# Reshaping a minibinder for a MarR family regulator

The target is a MarR family transcriptional regulator from Alphaproteobacteria. The binding site runs along a helical surface where hydrophobic side chains mix with glutamines and charged residues.

Target sequence: MSDQAEKKPETATGADPASGSDLAQDEKYVLDDQIGYLLRKAYQRNAVLFSEKVQDLTPTQFAVMARLTELSSVSQNQLGRTVGLDVATTKGVIDRLLARGLVQTAPSPSDRRRQLISLTEEGWQFFMQKAQLGLEVSEDTLAPLTQSEKRNLLRILRKLQ

Starting binder, with 63 residues in two helices: MSQLEELKEMYRELRGAWRRYLRTGSAKDYARAQRLGKALYAAAQEYLAENGADSSDKVEASQ

Predicted starting complex, target first:
Amino acid sequence: MSDQAEKKPETATGADPASGSDLAQDEKYVLDDQIGYLLRKAYQRNAVLFSEKVQDLTPTQFAVMARLTELSSVSQNQLGRTVGLDVATTKGVIDRLLARGLVQTAPSPSDRRRQLISLTEEGWQFFMQKAQLGLEVSEDTLAPLTQSEKRNLLRILRKLQ
Amino acid sequence: MSQLEELKEMYRELRGAWRRYLRTGSAKDYARAQRLGKALYAAAQEYLAENGADSSDKVEASQ
Repeated sequence: MSDQAEKKPETATGADPASGSDLAQDEKYVLDDQIGYLLRKAYQRNAVLFSEKVQDLTPTQFAVMARLTELSSVSQNQLGRTVGLDVATTKGVIDRLLARGLVQTAPSPSDRRRQLISLTEEGWQFFMQKAQLGLEVSEDTLAPLTQSEKRNLLRILRKLQ
Repeated sequence: MSQLEELKEMYRELRGAWRRYLRTGSAKDYARAQRLGKALYAAAQEYLAENGADSSDKVEASQ
């Protein structure tokens, strides 16, 4: 049964529930317990905190710039992969950062048909002014958790990538 | 010569301080992370002023 989409109709009836068998008893679908909903709420918390603290950059723009501080110079495709964005979104973010003078392109020394992306000097300085705020947003997002829970959450989320 | 390289080094230290705080949770490590962040912000502001980039900065310029 790899993931034939129609499996639920029958597996839902067969594999479960030994119990009560109908949803009304043990449980109906409870949205508050669903992983997709919980992840969306956690993401919304982070996004709100980010927008309150970091002006002038979206979370995606911040992530791209942060990755560029680590990688120095990379192709657009590699940049997109390292921040988890599809090709079109990556291009849009880079175009916006280019228009603001925060990133620049140059031909790759090993293949001049390939463009490498890097931070401009202004981009480095601008990001450095925002860096602490971005780090604080991460801490603020996790603030309801114990330190052990923070570490475990990050470890677990990395497994889901 | 390279104030930018100095900023990069400060940023690396700042990231390490927050990573340590994530591990320890101690008030001392939190205070160090905050202090390094304040220092990086000030150094970045100083770099901007000395190199003539008069970007529109808004909110944090208020201190």

All structures and binding changes here are computational predictions, not experimental observations. Each variant is built from the best design so far, called the reference, and compared with it. Residues mentioned with numbers above 63 belong to the target, and the rest to the binder.

## G25F and Y41V

Gly25, in the loop between the helices, grazes Gln147, while Tyr41 in the second helix rests on Gln129. With both replaced, predicted affinity holds about level, and neither replacement is kept. Phe25 reaches Leu142, Gln147, Lys150, Arg151 and Leu154, and Val41 still meets Gln129. Losses elsewhere, including Trp18's hydrogen bond to Gln132, may offset the gain.

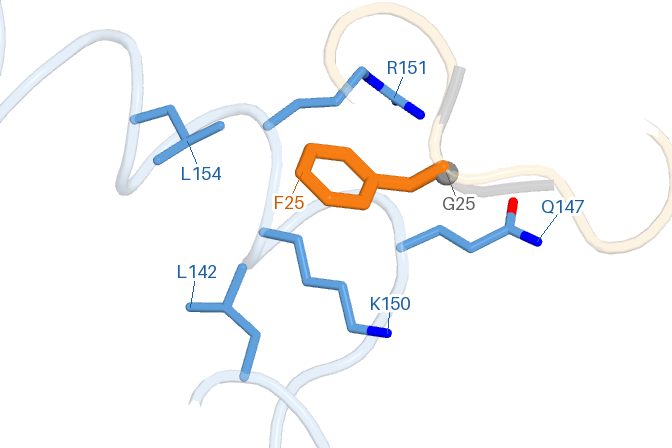
G25F among Leu142, Lys150, Arg151 and Leu154, with the old residue gray, the new one orange and target residues blue. Only one of the repeated predictions is pictured each time, with dashes for its possible hydrogen bonds; the text goes by what most predictions agree on, which may be fewer bonds.

## Y21L and G37R

Tyr21 in the first helix hydrogen-bonds to Glu139, and Gly37 in the second brushes Gln132. This variant ranks far worse. Its position on the target is too uncertain for contacts to explain why.

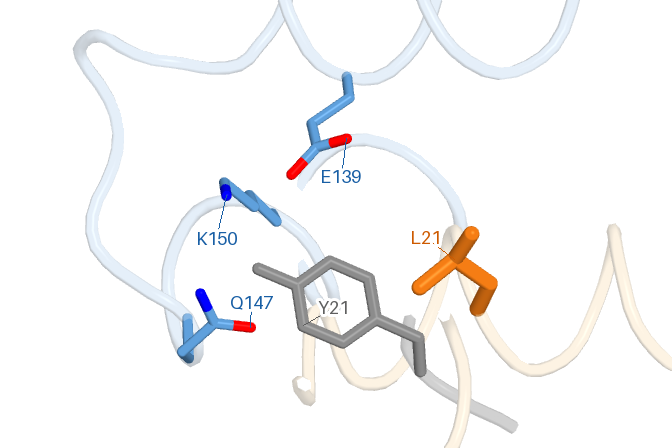
Y21L with Glu139, Gln147 and Lys150.

## W18H and G25F

Trp18, in the first helix, hydrogen-bonds to Gln132 and lies against Leu135, Glu136 and Glu139, while Gly25 offers little contact. Computed binding goes up sharply, making this variant the reference. His18 keeps the hydrogen bond and Leu135 but leaves the glutamates. Phe25 nestles among Leu142, Lys150, Arg151 and Leu154, its backbone bonding to Gln147, and Tyr11 gains a hydrogen bond to Thr69. The smaller histidine may let the helix settle while phenylalanine covers a hydrophobic patch.

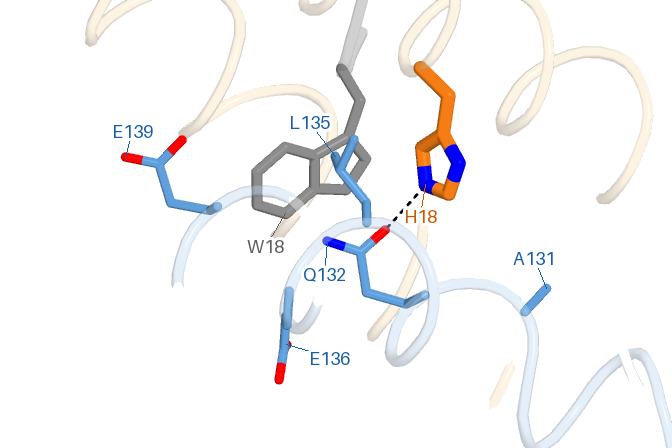
W18H beside Gln132, Leu135, Glu136 and Glu139.

## L4Y and L7F

Early in the first helix, Leu4 touches Glu121 and Leu7 touches Met128. The aromatic pair is predicted to diminish binding. Both contacts survive and Tyr4 adds Trp124, but Leu48 loses Gln125, so the extra bulk may displace the neighboring helix.

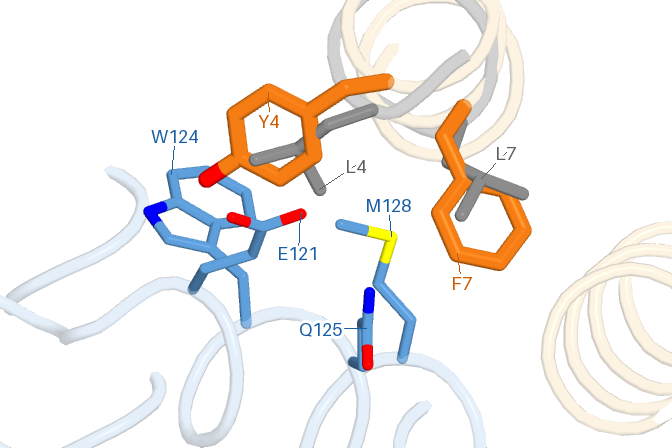
L4Y and L7F near Glu121, Trp124 and Met128.

## Y11T and L14D

In the first helix, Tyr11 bonds to Thr69 and contacts Trp124, Phe127, Met128 and Ala131, while Leu14 meets Gln132. The variant ranks about the same. Thr11 retains contact with Thr69, Trp124 and Phe127, and Asp14 hardly reaches the target. A new Arg19 salt bridge to Glu70 and an Arg12 hydrogen bond to Thr69's backbone may compensate.

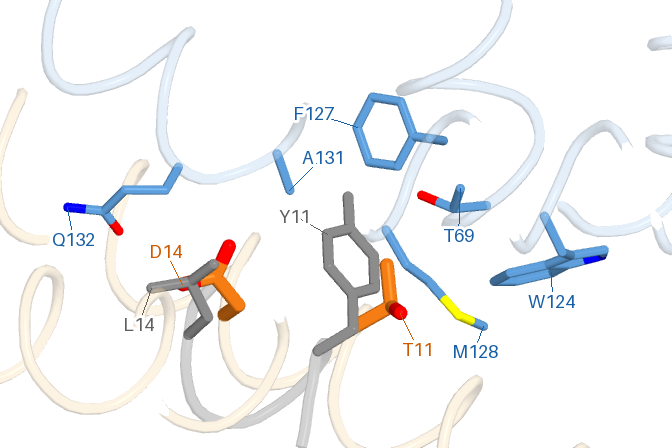
Y11T and L14D with Thr69, Trp124, Phe127 and Gln132.

## A33G and S56E

In the second helix, Ala33 skims Gln132 and Leu135, and Ser56 has no lasting target contact. Predicted affinity falls. Gly33 skims only Gln132, and Glu56 stays free. The contacts explain little, though glycine can destabilize a helix.

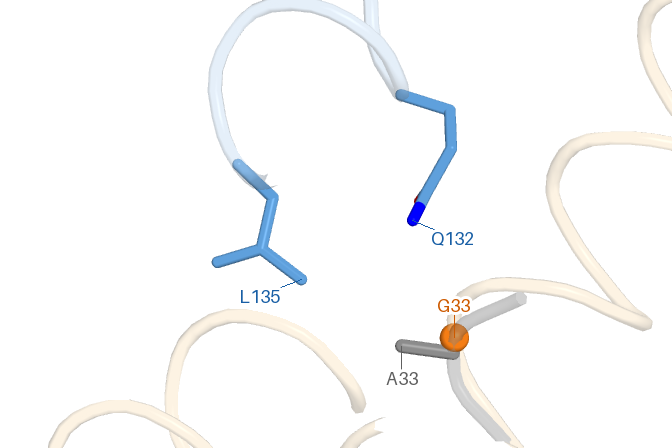
A33G near Gln132 and Leu135.

## L14Y and R15Q

Leu14 leans on Gln132 and its neighbor Arg15 on Glu70. Replacing them leaves computed binding essentially unchanged. Tyr14 bonds to Ala131's backbone and reaches Leu135, but Gln15 makes little contact and His18 loses its hydrogen bond, suggesting an even trade.

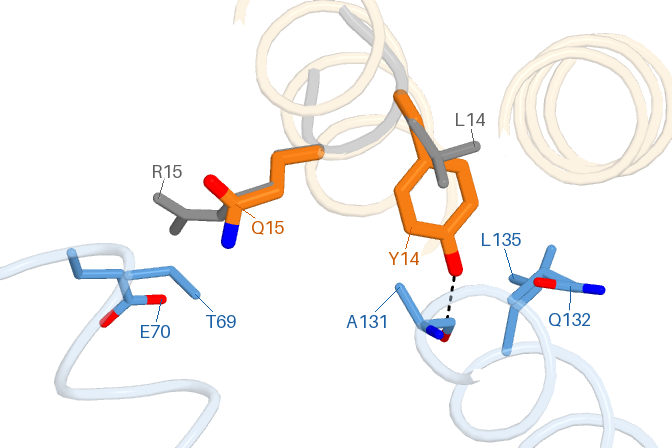
L14Y and R15Q with Glu70, Ala131, Gln132 and Leu135.

## F25G and A33V

Phe25 covers the patch around Leu142 and Leu154, while Ala33 sits at the interface's fringe. The variant is far inferior by the score. Gly25 leaves the patch bare, and Val33 adds no contact. Losing the ring is the likely cause, although valine could also strain the helix.

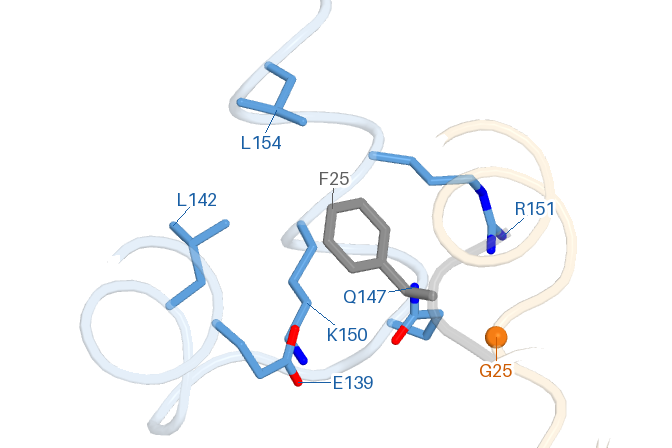
F25G beside Leu142, Lys150, Arg151 and Leu154.

## Y30V and L40P

On the second helix, Tyr30 lies against Leu135 and Glu139, and Leu40 against Met128. Computed binding goes down steeply. Val30 and Pro40 scarcely reach the target, and proline tends to break helices, so lost packing and distortion may both contribute.

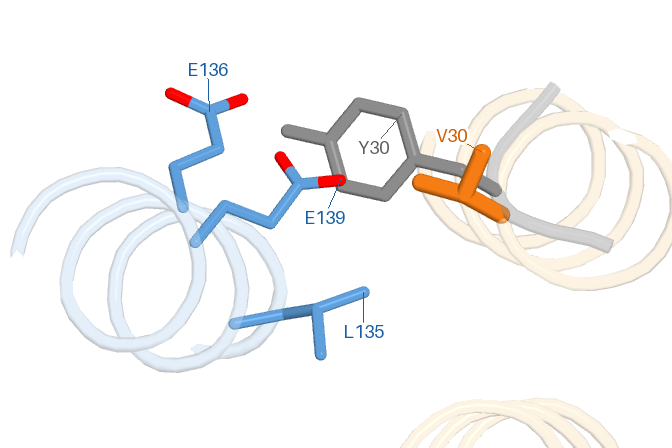
Y30V with Leu135, Glu136 and Glu139.

## Y21T and L48N

Tyr21 touches Leu135 and bonds to Glu139, while Leu48 in the second helix meets Gln125. Predicted affinity barely moves. Thr21 keeps Leu135 and Asn48 keeps Gln125, suggesting that the Glu139 hydrogen bond is dispensable.

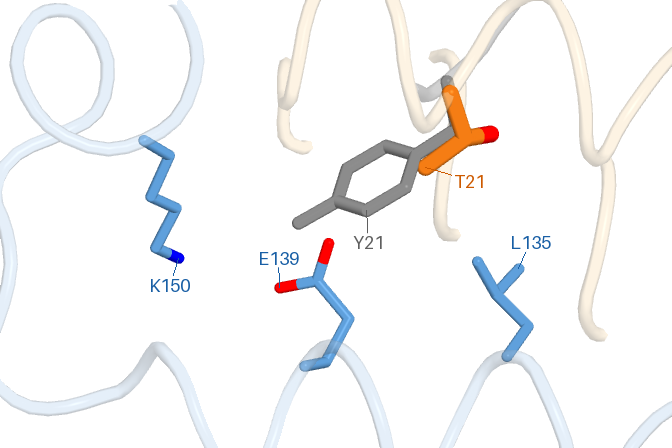
Y21T near Leu135, Glu139 and Lys150.

## S26Q and L48K

Ser26 in the loop grazes Gln147, and Leu48 rests on Gln125. This variant is superior by the score and becomes the reference. Gln26 and Lys48 make much the same contacts, while Gln45 now lies against Gln129. Lysine may suit these polar surroundings better than leucine, but neither replacement can be credited alone.

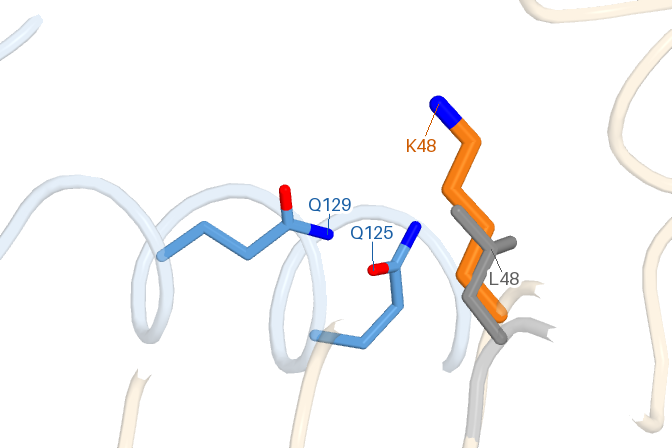
L48K beside Gln125 and Gln129.

## Y11L and H18I

Tyr11 and His18 combine packing with hydrogen bonds, to Thr69 and Gln132 respectively. With aliphatic replacements, the design ranks worse. Leu11 touches only Thr69 and Phe127, and Ile18 only Leu135. Both bonds and some packing are gone, apparently without enough compensation elsewhere.

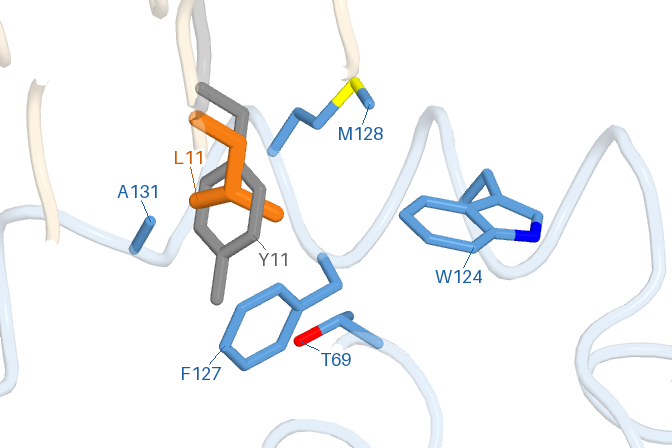
Y11L with Thr69, Trp124, Phe127 and Met128.

## L22M and S62D

Leu22, late in the first helix, contacts Leu135 and Leu154, while Ser62 lies off the interface. The ranking is little changed. Met22 holds both leucines and adds Ser138, and Asp62 stays free, so either hydrophobic side chain seems to serve at position 22.

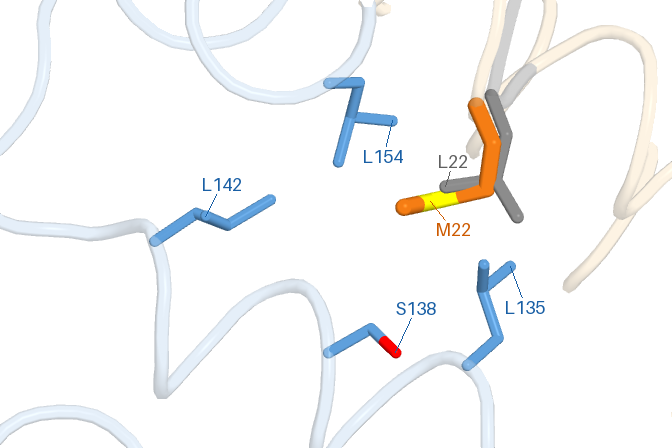
L22M among Leu135, Ser138, Leu142 and Leu154.

## L40V and Y47W

Leu40 meets Met128, and farther along the helix Tyr47 bonds to Glu121 and touches Gln125. Computed binding stays about level. Val40 and Trp47 keep those partners, and this preserved packing may matter more than the lost hydrogen bond.

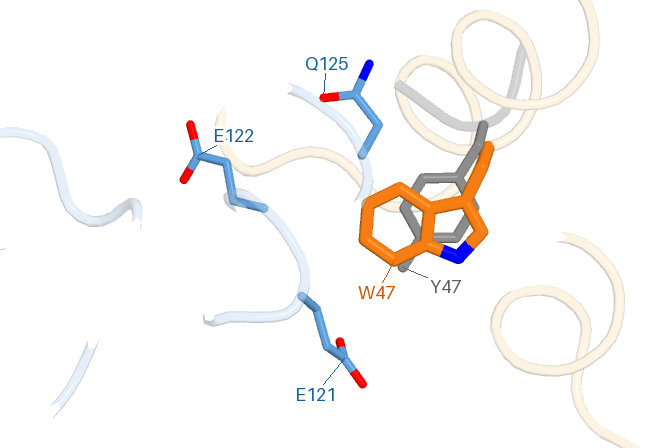
Y47W near Glu121, Glu122 and Gln125.

## K58Q and V59H

Lys58 and Val59, near the binder's end, make no stable target contact. Predicted affinity is about the same after replacement, consistent with Gln58 and His59 also staying clear of the interface.

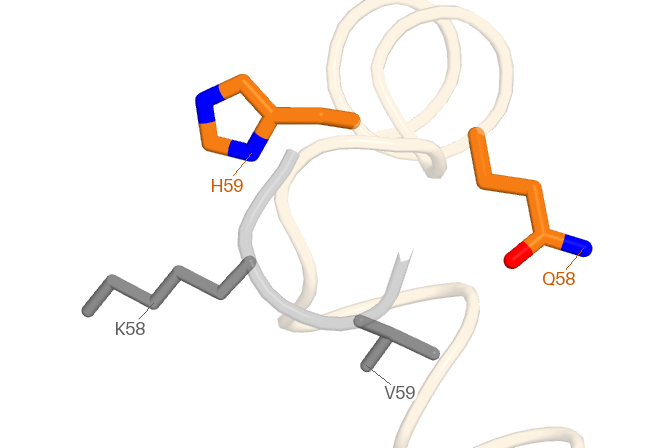
K58Q and V59H, with no target residue near enough to draw.

## T24W and S55H

Thr24 ends the first helix, lightly touching Gln147 and Arg151, while Ser55 is off the interface. The pair is predicted to diminish binding greatly. No reliable bound arrangement emerges, so crowding by tryptophan beside the loop is only a guess.

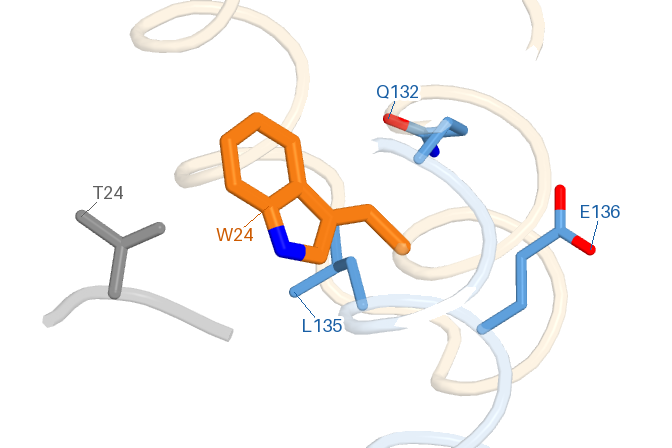
T24W laid onto the reference's pose, with Gln132, Leu135 and Glu136.

## T24S and K38Q

Here Thr24, beside Gln147 and Arg151, is replaced together with Lys38, a second-helix residue without a steady partner. The variant roughly ties with the reference. Ser24's backbone bonds to Arg151, Gln38 stays free, and Leu22 loses Leu154, small shifts that may cancel.

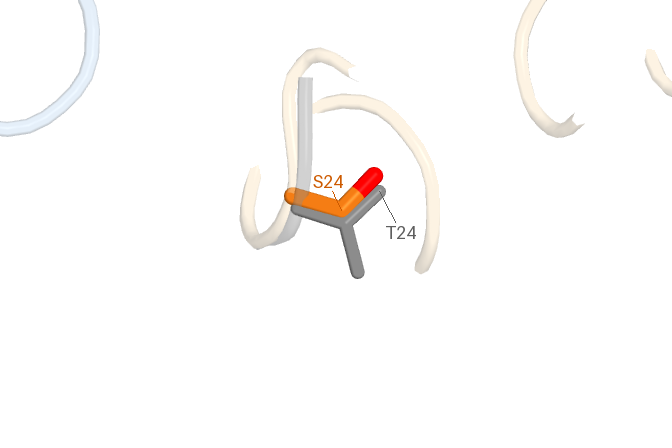
T24S, with no target residue close enough to show.

## H18W and V59I

His18 bonds to Gln132 and touches Leu135, whereas Val59 has no steady contact. Predicted affinity falls sharply. Trp18 keeps both partners and adds Glu136, but Tyr21 and Leu22 lose Leu135, and Tyr11 loses Trp124. Since Ile59 remains off the interface, the larger ring probably disturbs how the first helix sits.

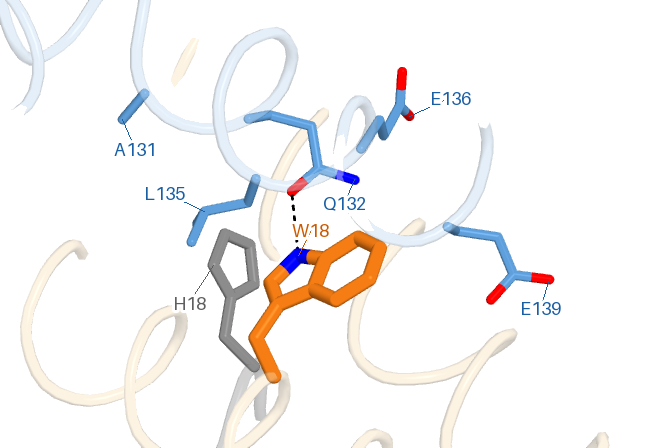
H18W beside Gln132, Leu135 and Glu136.

## The design with W18H, G25F, S26Q and L48K

The best design carries these four replacements, ranks far better than the start, and has a confidently predicted interface.

Final sequence: MSQLEELKEMYRELRGAHRRYLRTFQAKDYARAQRLGKALYAAAQEYKAENGADSSDKVEASQ

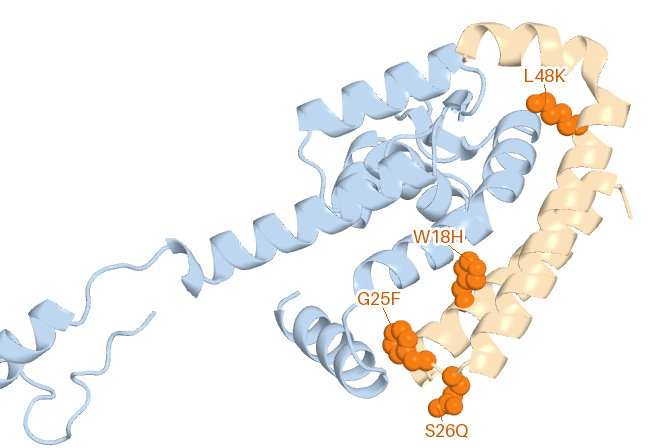
The final complex, with the target pale blue, the binder pale orange and the replaced side chains as orange spheres.

## What this target wants

The predictions favor a compact hydrogen-bonding residue, histidine, at binder position 18 facing Gln132 and Leu135, together with phenylalanine at 25 against Leu142, Leu154 and the long side chains of Lys150 and Arg151. Designs pairing Phe25 with tryptophan at 18 show no such benefit.

Around them, Tyr11 spans the surface from Thr69 to Ala131, Tyr30 meets Leu135 and Glu139, and Lys48 meets Gln125, its gain coming jointly with Gln26. Position 22 accepts leucine or methionine, 40 leucine or valine, and 47 tyrosine or tryptophan. Threonine is tolerated at 11 and 21 in the pairings tried.

The predictions argue against tryptophan at 18 or 24, glycine at 25, aromatic bulk at both 4 and 7, aliphatic residues at both 11 and 18, Y21L with G37R, and new glycine or proline within the second helix. Each warning comes from paired replacements, so the blame on any single residue remains an inference.